# Recognition of a LysR Family Regulator by a Helical Minibinder

The target is a LysR family transcriptional regulator from Pseudomonadota, and the sequence used here may represent a single domain of it.

Target sequence: MNMNSEQLELILEVIDRGNFSAAARALNRVPSAVSMAIANLEAELNLKLFKRSKNDLEPTEIALSIEPHAR

Starting binder, 74 residues: MSESESAGGYTLEEVVRRAEENARLFARARRRILERARNGSEEERRRAREKLEMIAALAVLAYEYLIRKLREGQ

Folding the sequences together gives this model.
């Protein structure tokens, strides 16, 4: 997976807008496609950038196995 | 297959170039957030702080990615 400028712009738009639907409208994409692209990127990085209802930046606090291969 | 769909890291020069591109994207995004917050309510300023924290986290992730690609190219 490549973290190129298009991927970063997509993520930055979601951050700026505060939700996937608004970012999708700004990018002329469907919300599920935006959400999926972000989830795929986070999985490749083994980190959560967007967390539901919390702004936790601690990778170990994530319920999903973001680092299953690390243990 | 030839075991190389995305095999290959980056040279130091490539990492520096990509880091500079990333820095420009981050700076633009931070600037937009701060400008909106300048005329904002207390709630809007709190949201701006959260967004800036998320951008900082993204910058760390982008840097870690580039370091991994640099290691793969050594």
């Amino acid at each position: 997976m490549n973290m190129n400028s298009e991927q970063l712009e997509l993520i930055l738009e979601v951050i700026d807008r505060g939700n996937f639907s608004a970012a999708a409208r700004a990018l002329n994409r469907v919300p599920s496609a935006v959400s999926m692209a972000i989830a795929n990127l986070e999985a490749e990085l083994n980190l959560k950038l967007f967390k539901r209802s919390k702004n936790d930046l601690e990778p170990t606090e994530i319920a999903l196995s973001i680092e299953p291969h690390a243990r | 297959m030839s075991e190389s769909e995305s095999a290959g890291g980056y040279t130091l020069e490539e990492v520096v170039r990509r880091a500079e591109e990333n820095a420009r994207l981050f700076a633009r995004a931070r600037r937009r957030i701060l400008e909106r917050a300048r005329n904002g309510s207390e709630e809007e300023r709190r949201r701006a702080r959260e967004k800036l924290e998320m951008i900082a986290a993204l910058a760390v992730l982008a840097y870690e990615y580039l370091i991994r690609k640099l290691r793969e190219g050594q």

The site is largely helical. Target Leu8, Ile11, Leu12 and Ile15 form a hydrophobic surface with Leu45 and Leu47, bordered by the polar Ser5, Glu9 and Asp16. The binder covers it with two helices, the first presenting Asn22, Leu25 and Phe26, and the second a row of side chains from Lys51 to Tyr65.

All structures and outcomes come from comparing computed models, and none is measured. Each mutant is built on and compared with the baseline, the best design so far.

## 1. Leu25Phe and Glu64Arg

Leu25Phe with Glu64Arg is predicted to strongly disfavor complex formation. Binder Leu25 lies against target Ser5, Leu8 and Glu9, whereas Glu64, on the binder's second helix, has no consistent partner. The mutant cannot be placed reliably on the target. Crowding by the phenyl ring is plausible, but the charge reversal may also contribute. The starting design remains the baseline.

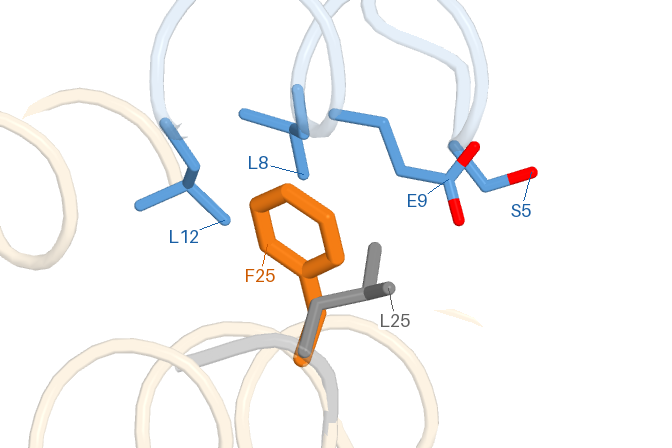
Leu25Phe is overlaid on the baseline pose, with the old side chain gray, the new one orange, and target Ser5, Leu8, Glu9 and Leu12 blue. Dashes in these pictures mark polar contacts in a single prediction; the text counts only contacts that most of the models share.

## 2. Asn22Tyr and Phe26Leu

For the Asn22Tyr, Phe26Leu mutant, predicted affinity rises. Binder Asn22 touches only target Leu8. Tyrosine keeps that contact, reaches target Asn4 and Ser5, and hydrogen-bonds to the backbone of Met3. Binder Leu26 meets target Leu12, as the phenylalanine does.

Elsewhere, binder Glu21 gains a hydrogen bond to target Ser5, while binder Lys51 loses some contact with target Asp16. The tyrosine's reach is an attractive explanation, although neither mutation is tested alone. Both are carried forward.

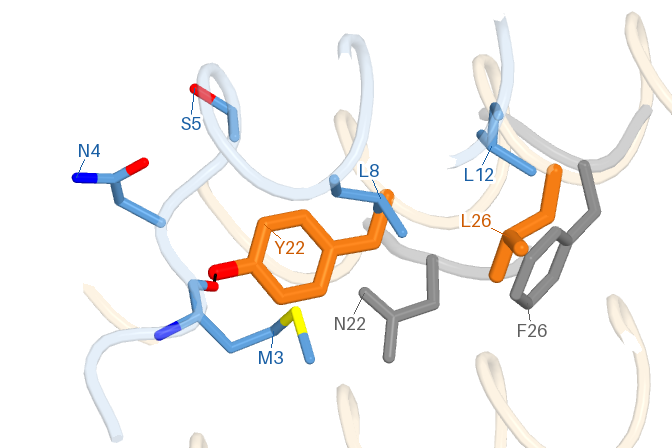
Asn22Tyr and Phe26Leu are shown with target Met3, Asn4, Ser5, Leu8 and Leu12.

## 3. Arg32Gly and Ile33Phe

Once Arg32Gly and Ile33Phe are made, the modelled interaction is severely undermined. On the binder's first helix, Arg32 forms a salt bridge with target Asp16, which binder Ile33 just grazes. No dependable complex emerges for the mutant. Glycine removes the charge and may loosen the helix, while phenylalanine may be too bulky. Neither is kept.

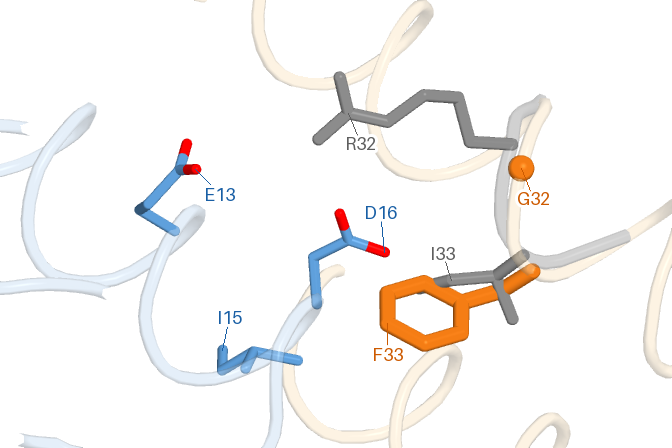
Arg32Gly and Ile33Phe are overlaid near target Glu13, Ile15 and Asp16.

## 4. Leu70Tyr

Leu70Tyr weakens predicted binding. Neither side chain at this position, late in the second helix, makes lasting contact with the target. Binder Arg68 gains a salt bridge with target Glu44 and binder Lys51 regains its packing against target Asp16, while binder Tyr22 parts from target Asn4. These scattered changes do not explain the decline. The baseline stands.

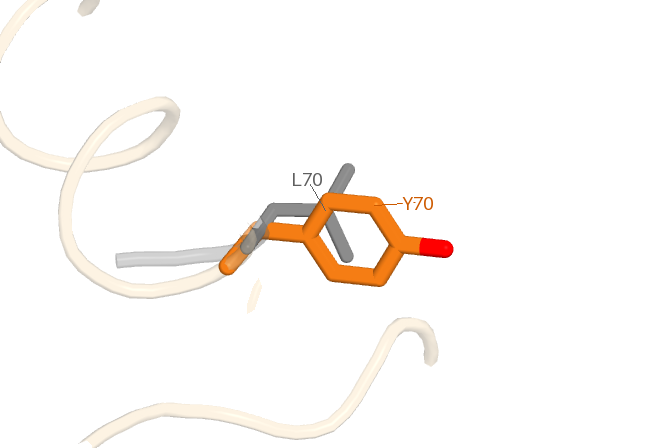
Leu70Tyr is shown, with no target residue near enough to draw.

## 5. Leu25Met and Leu58Met

Carrying Leu25Met and Leu58Met, the binder is expected to engage the target about as before. Binder Met25 retains the contacts with target Leu8 and Glu9. On the second helix, leucine at position 58 touches target Met3, Leu8, Ile11 and Leu12, whereas methionine touches Ile11 and Leu49. Flexible and nonpolar, methionine seems an adequate substitute, but the pair brings no clear gain and is not adopted.

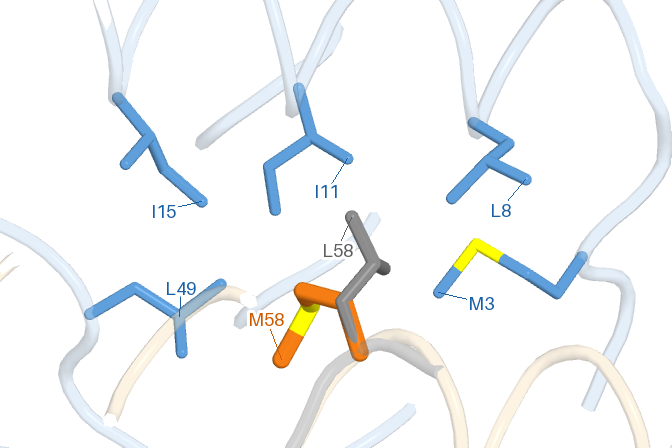
Leu58Met is shown among target Met3, Leu8, Ile11, Ile15 and Leu49.

## 6. Leu25Glu and Met54Phe

Leu25Glu with Met54Phe is computed to make complex formation far less favorable. Binder Leu25 rests on target Leu8 and Glu9, and binder Met54 on target Ile15, Leu49 and Phe50. The mutant has no well-defined binding mode. The new carboxylate may be repelled by target Glu9, and a rigid ring may fit poorly where methionine can bend. Both mutations are dropped.

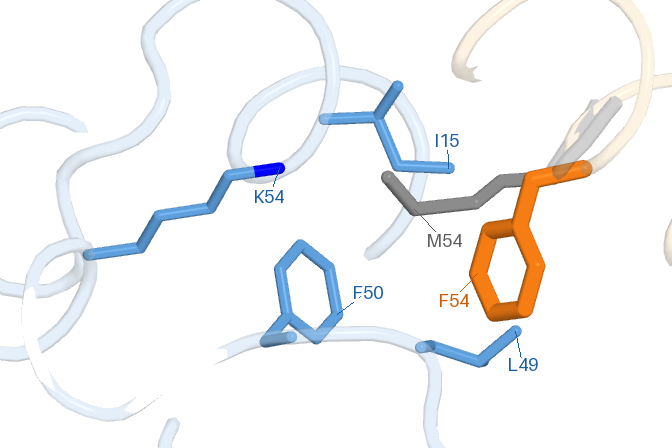
Met54Phe is overlaid beside target Ile15, Leu49, Phe50 and Lys54.

## 7. Leu25Tyr and Leu26Tyr

For the Leu25Tyr, Leu26Tyr mutant, predicted affinity falls steeply. The two binder leucines together cover target Leu8, Glu9 and Leu12, and with tyrosines the binder's placement becomes uncertain. Position 26 accommodates a ring in the starting design, which casts more suspicion on position 25, although burying either hydroxyl could be costly. The leucines stay.

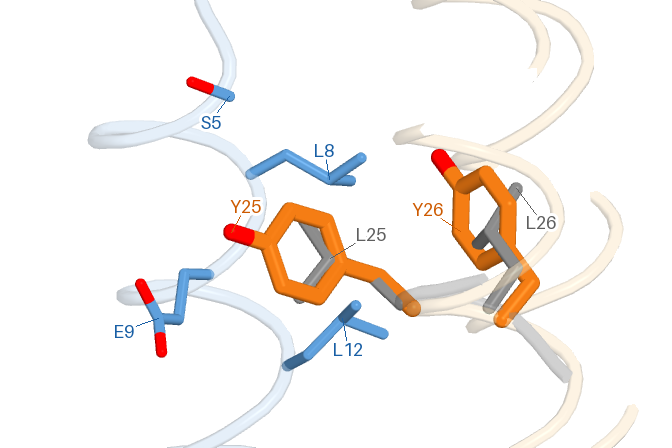
Leu25Tyr and Leu26Tyr are overlaid against target Ser5, Leu8, Glu9 and Leu12.

## 8. Arg32Trp and Ala62Ile

With Arg32Trp and Ala62Ile in place, the modelled interaction is greatly weakened. In the baseline, binder Arg32 pairs with target Asp16, and Ala62 of the binder's second helix lightly brushes target Met3. Tryptophan cannot supply that salt bridge, and isoleucine adds bulk at the other end of the interface. The mutant yields no trustworthy structure to show which matters more, and the pair is set aside.

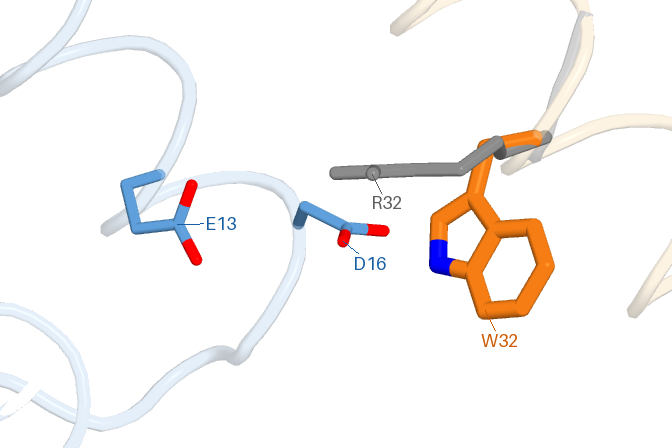
Arg32Trp is overlaid next to target Glu13 and Asp16.

## 9. Glu21Ala and Tyr22Ala

Glu21Ala and Tyr22Ala together sharply weaken predicted binding. Binder Glu21 hydrogen-bonds to target Ser5, while binder Tyr22 bonds to the target Met3 backbone and lies over Asn4, Ser5 and Leu8. Methyl side chains offer neither these bonds nor this reach, which may be why no convincing complex forms. The baseline is unchanged.

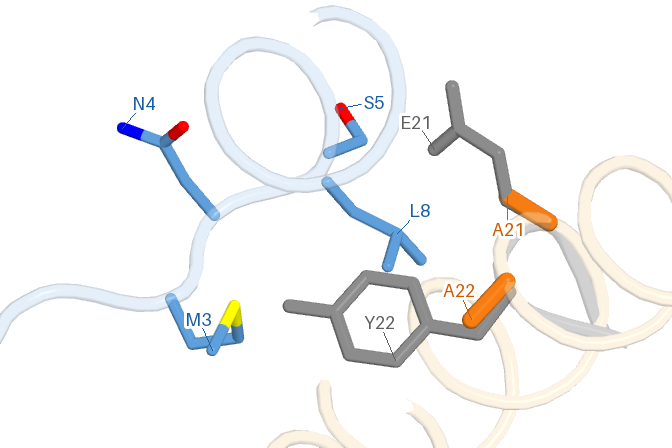
Glu21Ala and Tyr22Ala are overlaid near target Met3, Asn4, Ser5 and Leu8.

## 10. Leu61Ile

With Leu61Ile, the binder is expected to bind less readily. This second-helix position exchanges contact with target Leu45 for Leu47 and Ile66. Binder Ala62 settles against target Met3, but binder Glu21 and Tyr22 lose packing with target Ser5 and Asn4, respectively. Because the isomers differ in shape rather than size, branching next to the backbone may alter how the helix seats. The mutation is not kept.

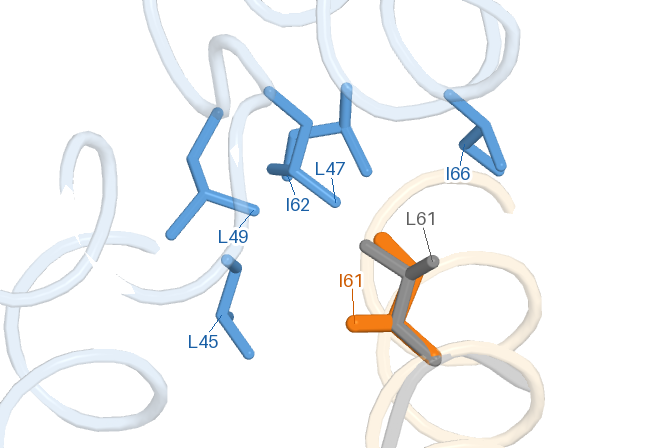
Leu61Ile is shown with target Leu45, Leu47, Leu49, Ile62 and Ile66.

## 11. Leu61Ala and Leu70Tyr

Leu61Ala with Leu70Tyr is predicted to favor complex formation. Binder position 61 now touches target Leu47 instead of Leu45, and position 70 still has no regular partner. Binder Arg18 gains a hydrogen bond to the target Met3 backbone, binder Tyr22 shifts from target Asn4 and Ser5 onto Met3, and binder Lys51 again rests against target Asp16.

Since Leu70Tyr alone is unfavorable, the gain probably comes from alanine, whose small size may let the helices settle better. Both mutations enter the baseline.

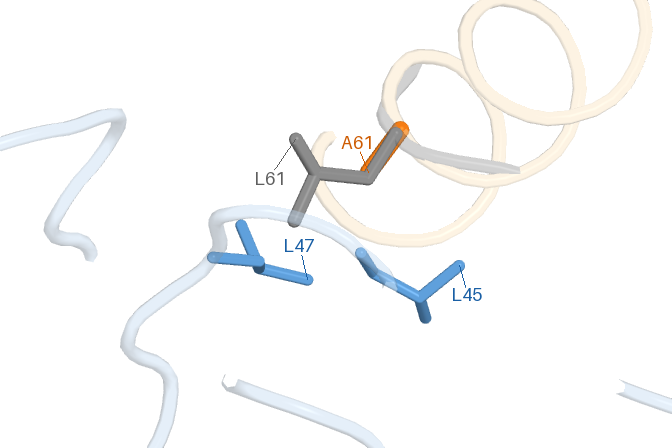
Leu61Ala is shown beside target Leu45 and Leu47.

## 12. Leu25His and Ala61Tyr

For the Leu25His, Ala61Tyr mutant, computed affinity drops far below the baseline. Binder His25 keeps target Glu9 but gives up Ser5 and Leu8. Binder Tyr61 leaves target Leu47 for Met3, Leu41, Glu44 and Leu45.

The whole binder shifts, breaking its Arg18 hydrogen bond and separating its Leu58 from target Leu47 and Leu49. The large ring may displace the helix, and histidine may cover the hydrophobic surface poorly. Neither is retained.

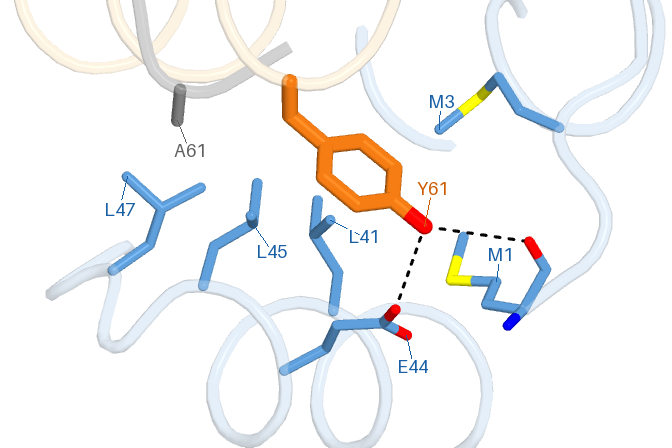
Ala61Tyr is shown among target Met1, Met3, Leu41, Glu44, Leu45 and Leu47.

## 13. Ala61Val

Once Ala61Val is made, the predicted interaction is undermined. Valine keeps target Leu47 and adds Leu45 and Ile66. However, binder Arg18 loses its hydrogen bond to target Met3, and binder Met54 loses target Leu49 and Phe50. As with isoleucine, a β-branched side chain here appears to make local contacts at the expense of distant ones. Alanine stays.

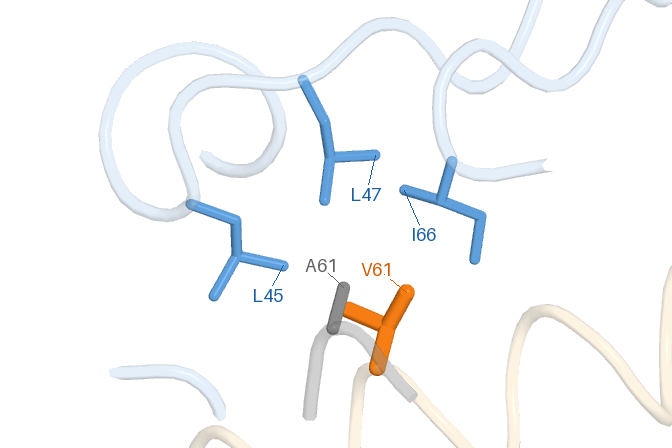
Ala61Val is shown with target Leu45, Leu47 and Ile66.

## 14. Lys51Glu

Lys51Glu greatly weakens modelled binding. Early in the binder's second helix, Lys51 lies along target Ile15 and Asp16 and donates a hydrogen bond to the Asp16 backbone. Glutamate cannot donate that bond and brings negative charge close to the aspartate. Either effect could explain why the mutant finds no settled position on the target. Lysine is retained.

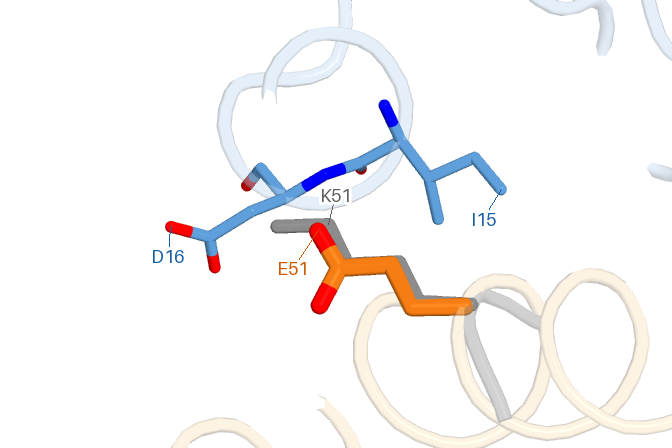
Lys51Glu is overlaid beside target Ile15 and Asp16.

## 15. Ala61Gly and Tyr65Pro

Bearing Ala61Gly and Tyr65Pro, the binder is expected to bind much less readily. Binder Ala61 touches target Leu47, while binder Tyr65 hydrogen-bonds to target Asn2 and the Met3 backbone and contacts Met3, Glu44 and Leu45. The mutant's bound arrangement is unreliable. Glycine and proline remove these contacting groups and may also disrupt the second helix. Both are discarded.

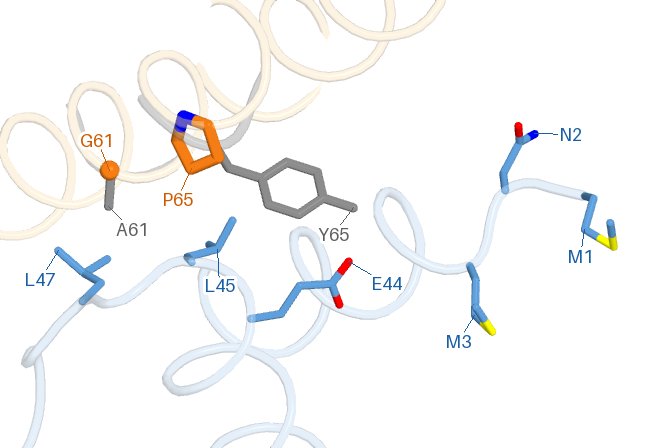
Ala61Gly and Tyr65Pro are shown with target Met1, Asn2, Met3, Glu44, Leu45 and Leu47.

## 16. Ala62Ile

Ala62Ile is predicted to favor complex formation. Alanine scarcely reaches target Met3 and Leu45, whereas isoleucine sits against both and against Leu8, apparently filling a hydrophobic gap. Binder Tyr10 also gains contact with target Asn2, although binder Leu58 loses target Ile11 and binder Tyr65 loses its bond to target Asn2.

The mutation is kept. It points to Arg32Trp as the liability in mutant 8, with the caveat that the baselines differ at positions 61 and 70.

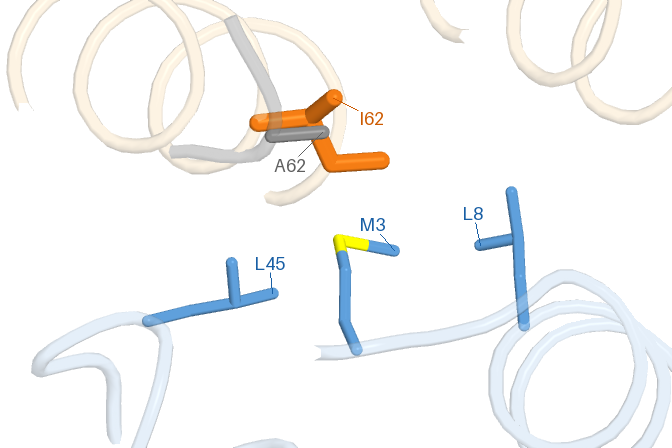
Ala62Ile is shown with target Met3, Leu8 and Leu45.

## The resulting design and what the site favors

The best design is mutant 16, which combines Asn22Tyr, Phe26Leu, Leu61Ala, Ala62Ile and Leu70Tyr. Its interface is modelled with confidence, and its predicted binding is far better than that of the starting design.

Final binder: MSESESAGGYTLEEVVRRAEEYARLLARARRRILERARNGSEEERRRAREKLEMIAALAVAIYEYLIRKYREGQ

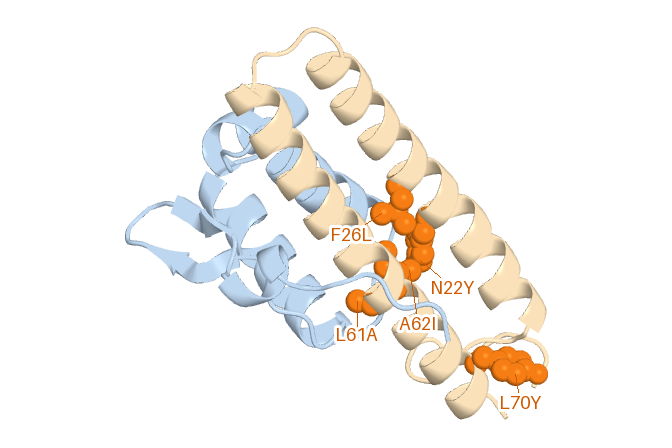
The final complex shows the target in pale blue and the binder in pale orange, with side chains that differ from the start as orange spheres.

The predictions favor a nonpolar, largely aliphatic center. Binder Leu25, Leu26, Ala29, Met54, Ile55 and Leu58 cover target Leu8, Leu12, Ile15, Leu49 and Phe50, and paired methionines are tolerated at 25 and 58. Neighboring positions can have opposite needs: binder position 61 does best with alanine, while 62 benefits from the larger isoleucine.

At the edges, the models favor polar complementarity. Binder Arg32 and Arg36 form salt bridges with target Asp16, and binder Lys51 bonds to its backbone. At the other end, binder Arg18, Tyr22 and Tyr65 hydrogen-bond to the target Met3 backbone, and binder Glu21 to target Ser5.

Single mutations argue against an acidic residue at binder position 51 and β-branching at 61, and Tyr70 shows no benefit of its own. Less certainly, because the changes come in pairs, the predictions disfavor rings or negative charge at 25, a large ring at 61, loss of Arg32, truncation of 21 and 22, and helix breakers at 61 and 65.